# Mutating a minibinder against a GbsR/MarR family regulator

The target was a GbsR/MarR family transcriptional regulator from Longimonas.

Target sequence: MSASTSSDAGQAYNDAVASLVTFWGEMASQWGINRTMAQIHARLFCADAPMNTDEIMEALDISRGNANMNLRSLTEWRLVSKQHLPGSRKDYYEADTDVWRITARIIEERQRRELQPVQAQLEDCRAQLPETETPAATARTDMLRERLDALIDLMEAFEAVSEVLLPLVQESNTDTLGQLVQMAQLVANATDTAPRSAAANPPPTRDAPASSSPSNGTAAPSPDAA

Starting binder: DEEFEEQIEALLILFFLHFADLFFDFVGPLRKALEKAEDGDDYDDAIDEFLEAIADFPEDFEELFEKYLGAFEKIDEEHEEEEEEEQ

Structure prediction before any mutation:
Amino acid sequence: MSASTSSDAGQAYNDAVASLVTFWGEMASQWGINRTMAQIHARLFCADAPMNTDEIMEALDISRGNANMNLRSLTEWRLVSKQHLPGSRKDYYEADTDVWRITARIIEERQRRELQPVQAQLEDCRAQLPETETPAATARTDMLRERLDALIDLMEAFEAVSEVLLPLVQESNTDTLGQLVQMAQLVANATDTAPRSAAANPPPTRDAPASSSPSNGTAAPSPDAA
Amino acid sequence: DEEFEEQIEALLILFFLHFADLFFDFVGPLRKALEKAEDGDDYDDAIDEFLEAIADFPEDFEELFEKYLGAFEKIDEEHEEEEEEEQ
């Protein structure tokens, strides 16, 4: 940009990167991703060239063990790839910069890490219950069996929907973003015109939509709902 | 045309992202509770908490589907109106 204020431009770049790294770490932890892992990922996403482990350690002020552990995880998630640069024996790392592929891979990995273990546990519990209309069956075991069957069916439905729609997310491009913003506003306006009696049925969980308090000072994109 | 198809695809992506977010929000706490459970009482408590948390789940999904179906219909109506005005 401007050459006459190169130190100011360099500081603005560093400040923007630091802000993005902090934000990404916070947001990714809500998805069950390790905060440091997310920060390494964001730093590599912002980099204009592959980074070796020492450069990553210095950029984030983390230990070598912490960096290596999280880089291994990022590689397993396919969010980062290991590179071998000519003339160097050091391992270098580069992040995929396609935000739609990143989004799809995060969702895929959450399915593997969050959904599949629960599904397996529910199926194991169901397999231990007596069949209906046998001497061991009771009203309580029949009720639990029906509830477990419903939960298992729901998880299978999510996987089926994900198989259909996840490729669409993965193959999206930057032209999609503008339409996404417009569609998000359309959906938000529809929500504001369909009121619900939340007071008559308060949520029993401690995780309301703003469970960590309204510490997210960013205004929602809803200038006027009705 | 091409703009209409892009709008439909964007709305499908938004639907999926909201669907996934809603789904993981209710499944995640159960997964964590089950990972920590080491006896049957812990399992019973985790399941009871999960069942209470999902009491509104079918209604939440119905609301989600209705919002997005309405949005799809509005886009389709606007597209048809634009084609009629161009004639």

All structures and binding effects described here were computed, not measured.

## Design 1: L14M, A20G, Y68F

In the binder's first helix, Leu14 touched target Leu180, Met183 and Ala184, and Ala20 touched target Phe158. Tyr68, in its third helix, met target Val187. Predicted binding deteriorated sharply versus the starting design, which remained the incumbent. No reliable pose emerged. Glycine may have destabilized the helix, but its effect was not isolated.

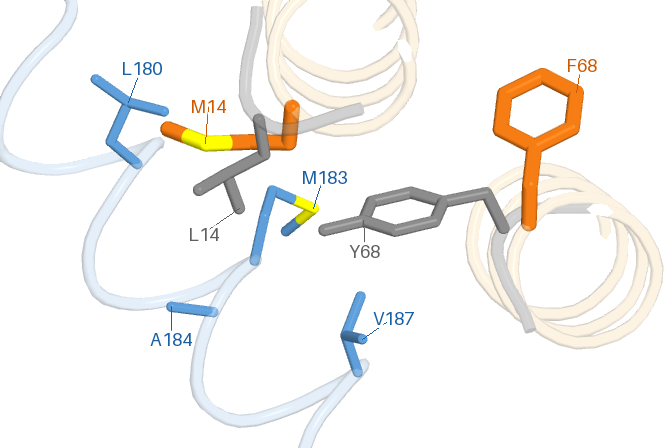
L14M and Y68F overlaid on the earlier pose near target Leu180, Met183 and Val187, with old side chains gray, new ones orange and target residues blue. The close-ups each come from a single predicted structure, whose polar contacts are dashed; the description keeps to bonds found in a majority of the models.

## Design 2: F19L, F24L, F50W

The binder's Phe19 lay against target Phe158 and Val161, Phe24 against target Arg110, Gln111 and Phe158, and second-helix Phe50 against target Leu151. The variant was predicted to bind far more loosely and was dropped. Its placement was uncertain, though shrinking two aromatic side chains plausibly cost hydrophobic coverage.

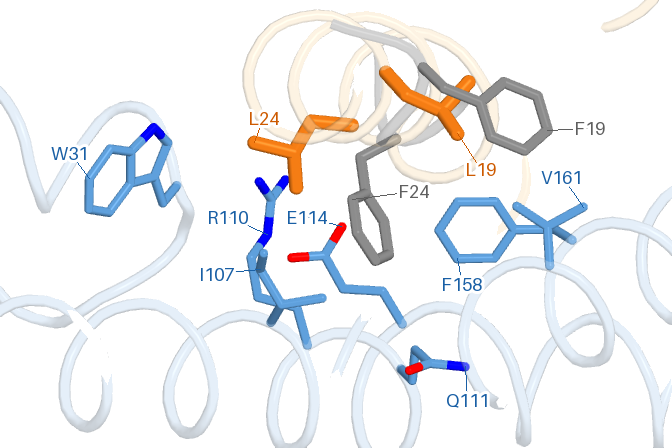
F24L and F19L overlaid on the earlier pose near target Arg110, Gln111, Phe158 and Val161.

## Design 3: L11I

Leu11, in the binder's first helix, rested on target Met183. The mutation lowered predicted affinity and was discarded. The binder adopted a different pose, with Ile11 making no lasting contact. Branching close to the backbone may have suited this helical site less well.

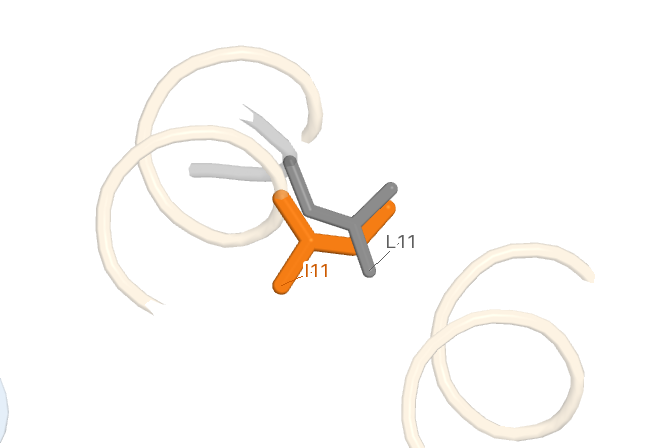
L11I, with the old binder overlaid on the new pose and no target residue near enough to draw.

## Design 4: L14F, F24H, G28Y

Binder Leu14 occupied the target's patch around Leu180, Phe24 reached target Arg110, Gln111 and Phe158, and Gly28 had no regular partner. With these mutations, binding was expected to be poorer, so the incumbent stayed. Without a dependable pose, the cause was unresolved.

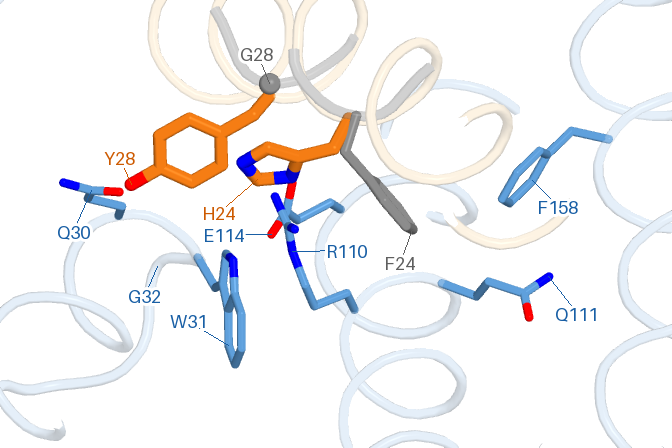
F24H and G28Y overlaid on the earlier pose near target Trp31, Arg110, Gln111 and Phe158.

## Design 5: I54Q

Ile54, in a binder loop, only grazed target Leu151. For I54Q, computed binding was higher, and this design became the incumbent. Gln54 made no persistent contact, but the pose shifted: binder Phe24 gained target Leu115, Tyr43 gained target Cys125, and Ile47 gained target Leu148. The benefit seemed indirect, perhaps because a polar loop residue let the neighboring helices settle differently.

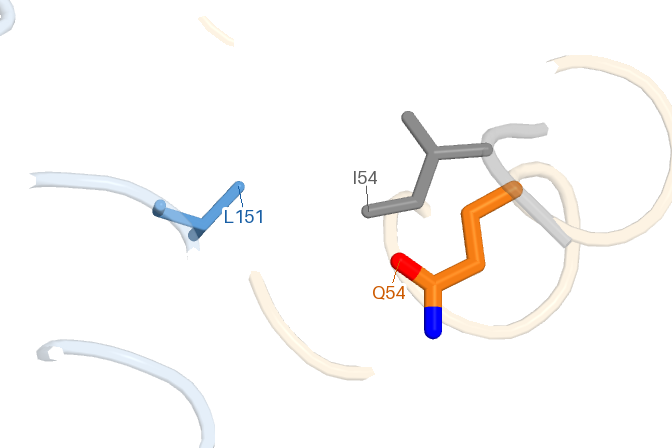
I54Q beside target Leu151.

## Design 6: Y68L

Binder Tyr68 leaned on target Val187. The Y68L variant was modelled as less able to bind and was set aside. Leu68 merely brushed target Leu180 and Met183. In the shifted pose, the backbone of binder Leu34 hydrogen-bonded to target Gln121, but binder Ala10 and Leu11 lost contacts with target Gln179, Leu180 and Met183. The larger ring may have helped seat this end of the binder.

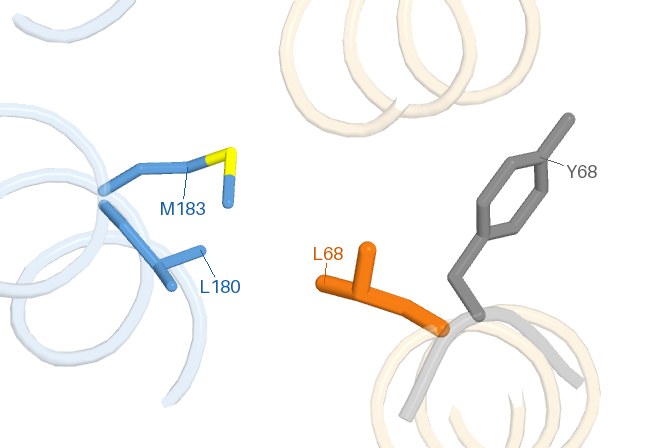
Y68L near target Leu180 and Met183, with the old binder overlaid on the new pose.

## Design 7: F16W, L51Y, A71T

Phe16, in the binder's first helix, sat in a pocket of target Ile107, Phe158, Val161, Ser162, Leu165, Leu166 and Val169. Binder Leu51 touched target Arg147, and Ala71 touched target Leu186. Predicted binding deteriorated versus the incumbent, which was retained. As the pose shifted, Tyr51 added target Leu151 and Thr71 added target Val187, but Trp16 kept only Ile107, Ser162 and Leu165, suggesting a poorer pocket fit.

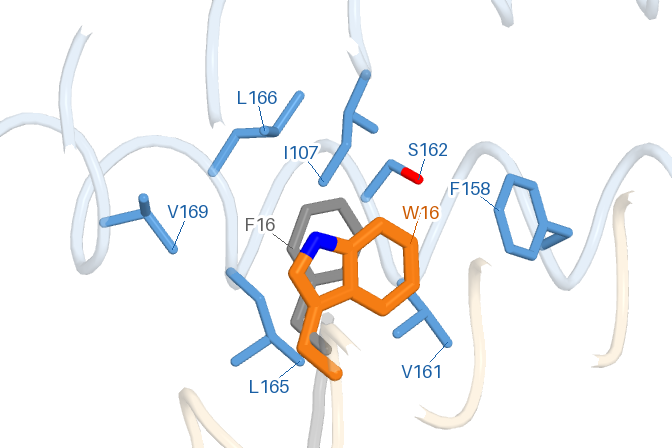
F16W among target Ile107, Phe158, Ser162, Leu165 and neighboring residues.

## Design 8: F16W

This time only the binder's pocket residue Phe16 was mutated. The variant was predicted to bind much more loosely and was rejected. In a different pose, Trp16 reached target Trp100, Thr103 and Ala104 while losing Phe158, Val161 and Val169. The indole was probably too bulky for the original fit.

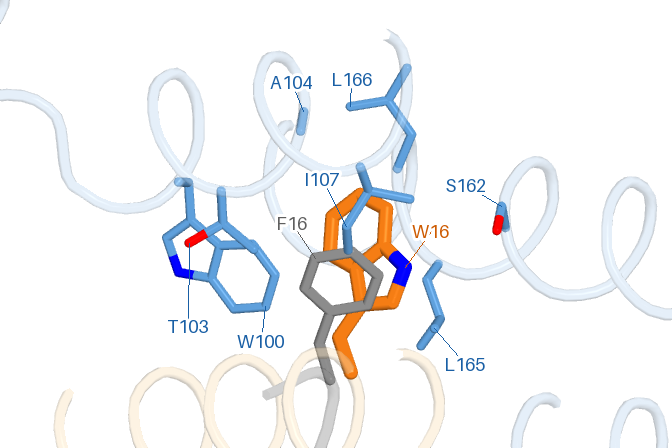
F16W near target Trp100, Thr103, Ile107 and Leu165, with the old binder overlaid on the new pose.

## Design 9: Y68R

Binder Tyr68, the partner of target Val187, became arginine. This greatly lowered predicted affinity, leaving the incumbent in place. No trustworthy pose was found. A flexible, charged side chain was probably a poor substitute for a ring against this nonpolar surface.

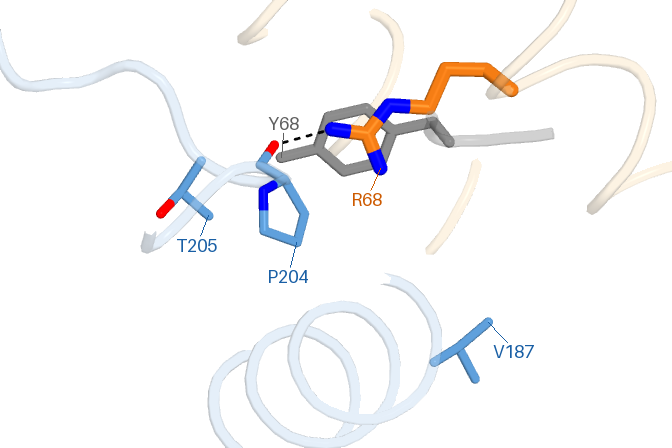
Y68R near target Val187, Pro204 and Thr205.

## Design 10: F50R

In the incumbent, Phe50 only skimmed target Leu151. With F50R, binding was expected to be comparable, and the mutation was not adopted. Arg50 found no stable partner, and a pose shift separated binder Phe24 from target Leu115 and binder Tyr43 from target Gln121. The ring had apparently contributed little.

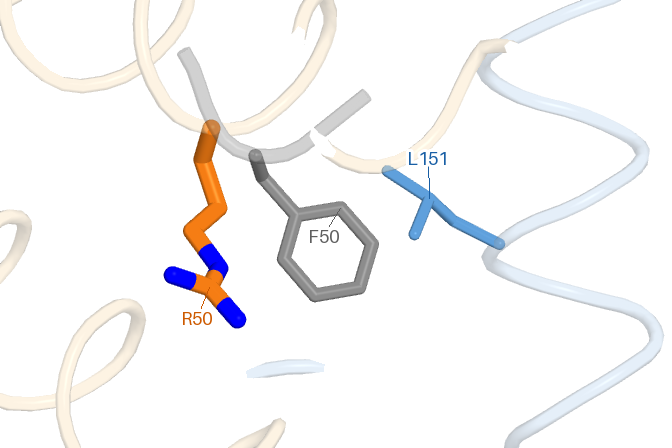
F50R beside target Leu151.

## Design 11: F50M

The same binder residue, Phe50, at the edge of target Leu151, became methionine. Computed binding was about steady, and the incumbent stood. Met50 nestled against target Leu148 and Leu151, but binder Tyr43 and Ile47 lost contacts, and Asp48 lost its salt bridge to target Arg147. Gains and losses may have cancelled.

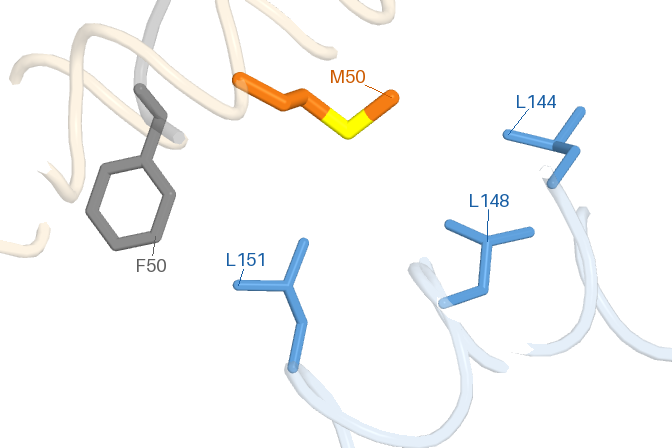
F50M near target Leu144, Leu148 and Leu151.

## Design 12: F26H

Phe26, in the binder's first helix, covered target Leu154. The F26H variant was modelled as far less able to bind and was discarded. The pose changed, and His26 had no sustained contact. The smaller, more polar ring likely matched the leucine poorly.

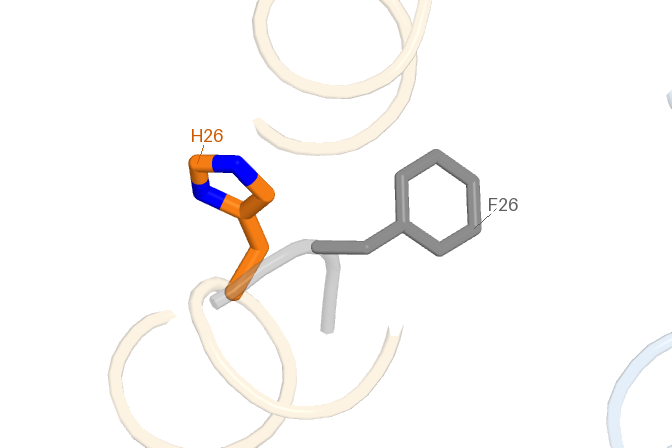
F26H, with the old binder overlaid on the new pose and no target residue near enough to draw.

## Design 13: F16Y, H18Q, V27I

Along the binder's first helix, Phe16 filled the target pocket around Ser162, His18 had no regular partner, and Val27 touched target Leu115 and Met155. Predicted binding improved over the incumbent, and all three mutations were carried forward.

Tyr16 preserved the pocket contacts and added a hydrogen bond to Ser162. Gln18 stayed unengaged, while Ile27 met target Glu114 and Met155. With a shift in pose, binder Glu38 also hydrogen-bonded to target Gln121. A hydroxyl serving the pocket's polar residue was an attractive explanation, although F16Y was never tested alone.

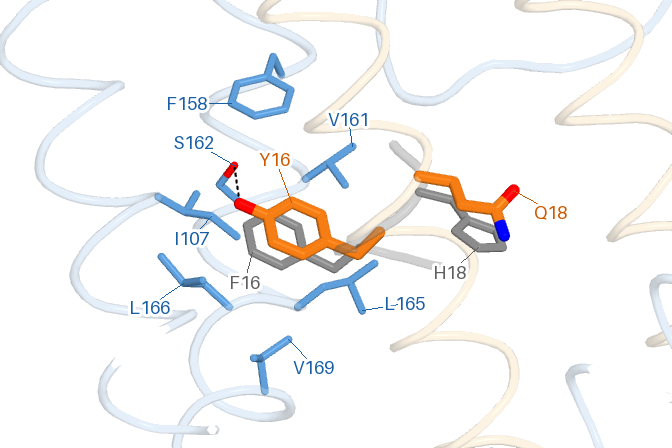
F16Y and H18Q, with target Ile107, Phe158, Ser162, Leu165 and their neighbors.

## Design 14: F19L, E38H, E66Q

Binder Phe19 touched target Phe158 and Val161, loop residue Glu38 hydrogen-bonded to target Gln121, and third-helix Glu66 had no lasting contact. The variant was predicted to bind far more loosely and was dropped. Leu19 retained only Phe158, neither His38 nor Gln66 engaged the target, and a pose shift cost binder Glu6, Ala10 and Leu11 contacts. Reduced packing and the lost hydrogen bond could both have contributed.

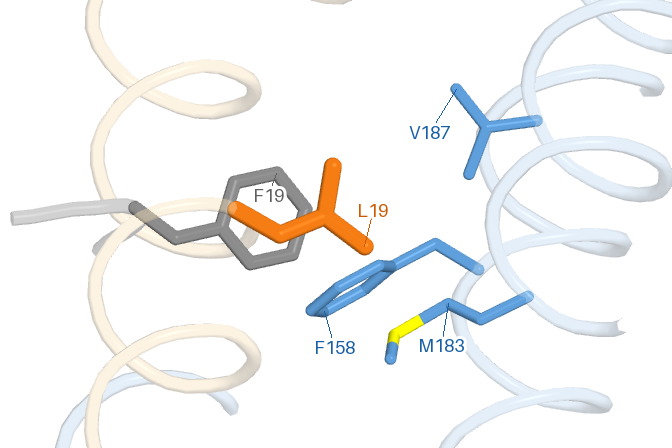
F19L with target Phe158, Met183 and Val187, and the old binder overlaid on the new pose.

## Design 15: F24N, L30Y, D48A, E66L

Binder Phe24 contacted target Arg110, Gln111, Glu114 and Phe158, while Leu30 met target Val118 and Leu151. Binder Asp48 formed a salt bridge with target Arg147, and Glu66 was unengaged. The mutations steeply lowered predicted affinity and were not kept. No credible pose resulted, though removing both a ring and a charge pair was plausibly costly.

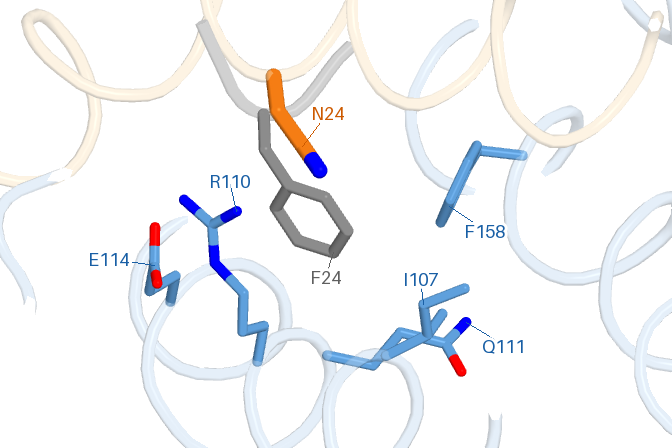
F24N overlaid on the earlier pose near target Arg110, Gln111, Glu114 and Phe158.

## Design 16: E6K, D44E, A55D, K74I

Binder Glu6 touched target Gln179, and second-helix Asp44 grazed target Arg140, Met143 and Leu144. The binder's loop residue Ala55 had no regular partner, and its third-helix Lys74 lay on target Leu186. With these mutations, binding was expected to be better, and the design became the incumbent.

Lys6 kept Gln179, Glu44 brushed target Gln128, Asp55 remained free, and Ile74 covered target Leu186 and Ala190. The shifted pose brought binder Phe15, Phe19 and Ile47 onto target Leu165, Leu154 and Leu122, respectively, although Glu38 lost its hydrogen bond. Isoleucine plausibly suited its nonpolar patch better than lysine, but no mutation could be credited individually.

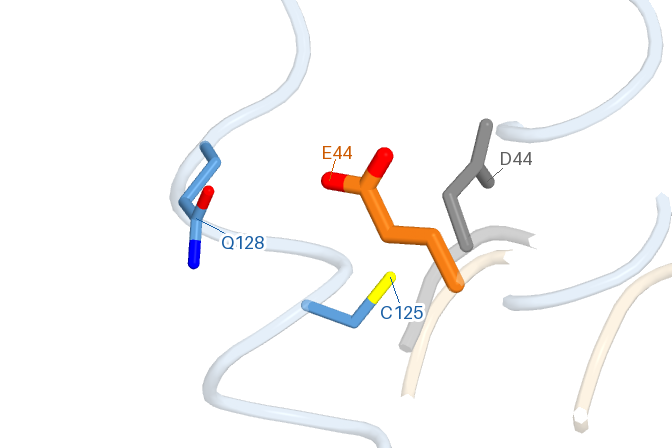
D44E near target Cys125 and Gln128, with the old binder overlaid on the new pose.

## Design 17: L14M, F15S, A71L

Binder Leu14 touched target Leu180, Met183 and Ala184, Phe15 touched target Leu165, and Ala71 touched target Val187. Computed binding was much lower, so the incumbent stayed. No convincing pose was obtained. Serine may have uncovered Leu165, or leucine crowded Val187, but the effects could not be separated.

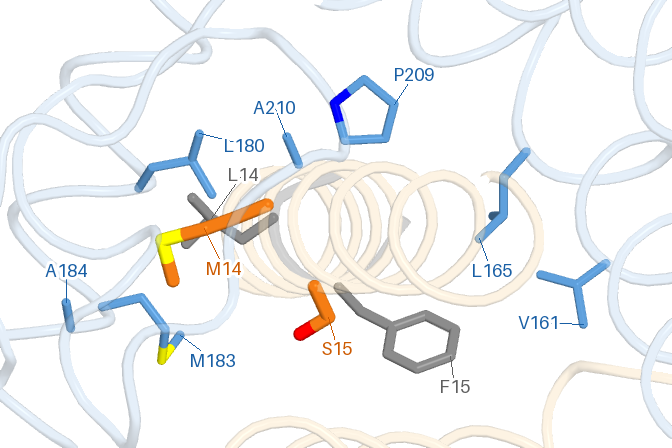
L14M and F15S near target Leu165, Leu180, Met183 and Ala184.

## What the predictions favored

Design 16 was the best overall, carrying E6K, F16Y, H18Q, V27I, D44E, I54Q, A55D and K74I. Its predicted binding far exceeded that of the start, and its interface was modelled with confidence.

Final binder: DEEFEKQIEALLILFYLQFADLFFDFIGPLRKALEKAEDGDDYEDAIDEFLEAQDDFPEDFEELFEKYLGAFEIIDEEHEEEEEEEQ

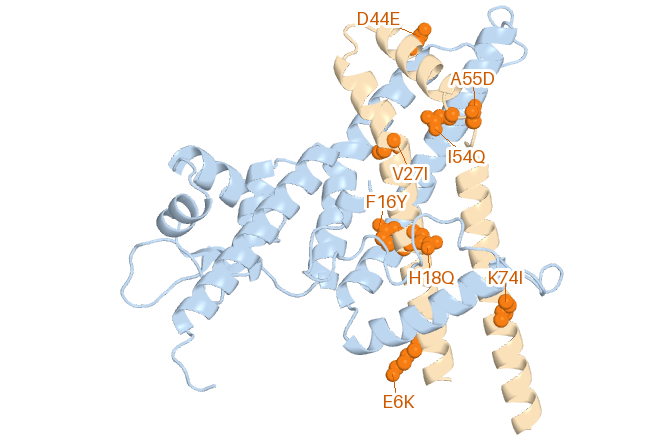
The whole final complex, with the target pale blue, the binder pale orange and side chains differing from the start as orange spheres.

The predictions favored a long hydrophobic face on the binder's first helix. Tyr16 filled the target pocket and hydrogen-bonded to Ser162, while Phe19, Phe23, Phe24 and Phe26 covered the target surface around Leu154 and Phe158. Small or aliphatic residues at binder positions 10 to 14 matched target Leu168, Leu180 and Met183, and Leu30 and Leu34 met target Val118.

The other helices extended this face, with binder Ile47 against target Leu122 and Leu148, Tyr68 against target Val187, and Ile74 against target Leu186 and Ala190. Salt bridges joined binder Arg31 to target Glu114 and binder Asp48 to target Arg147. Binder position 50 tolerated arginine or methionine, and position 54 preferred glutamine to isoleucine.

Single mutations argued against tryptophan at binder position 16, isoleucine at 11, histidine at 26, and leucine or arginine at 68. The predictions also favored leaving Leu14, Phe19 and Phe24 intact, though less certainly, since these were only changed alongside other residues.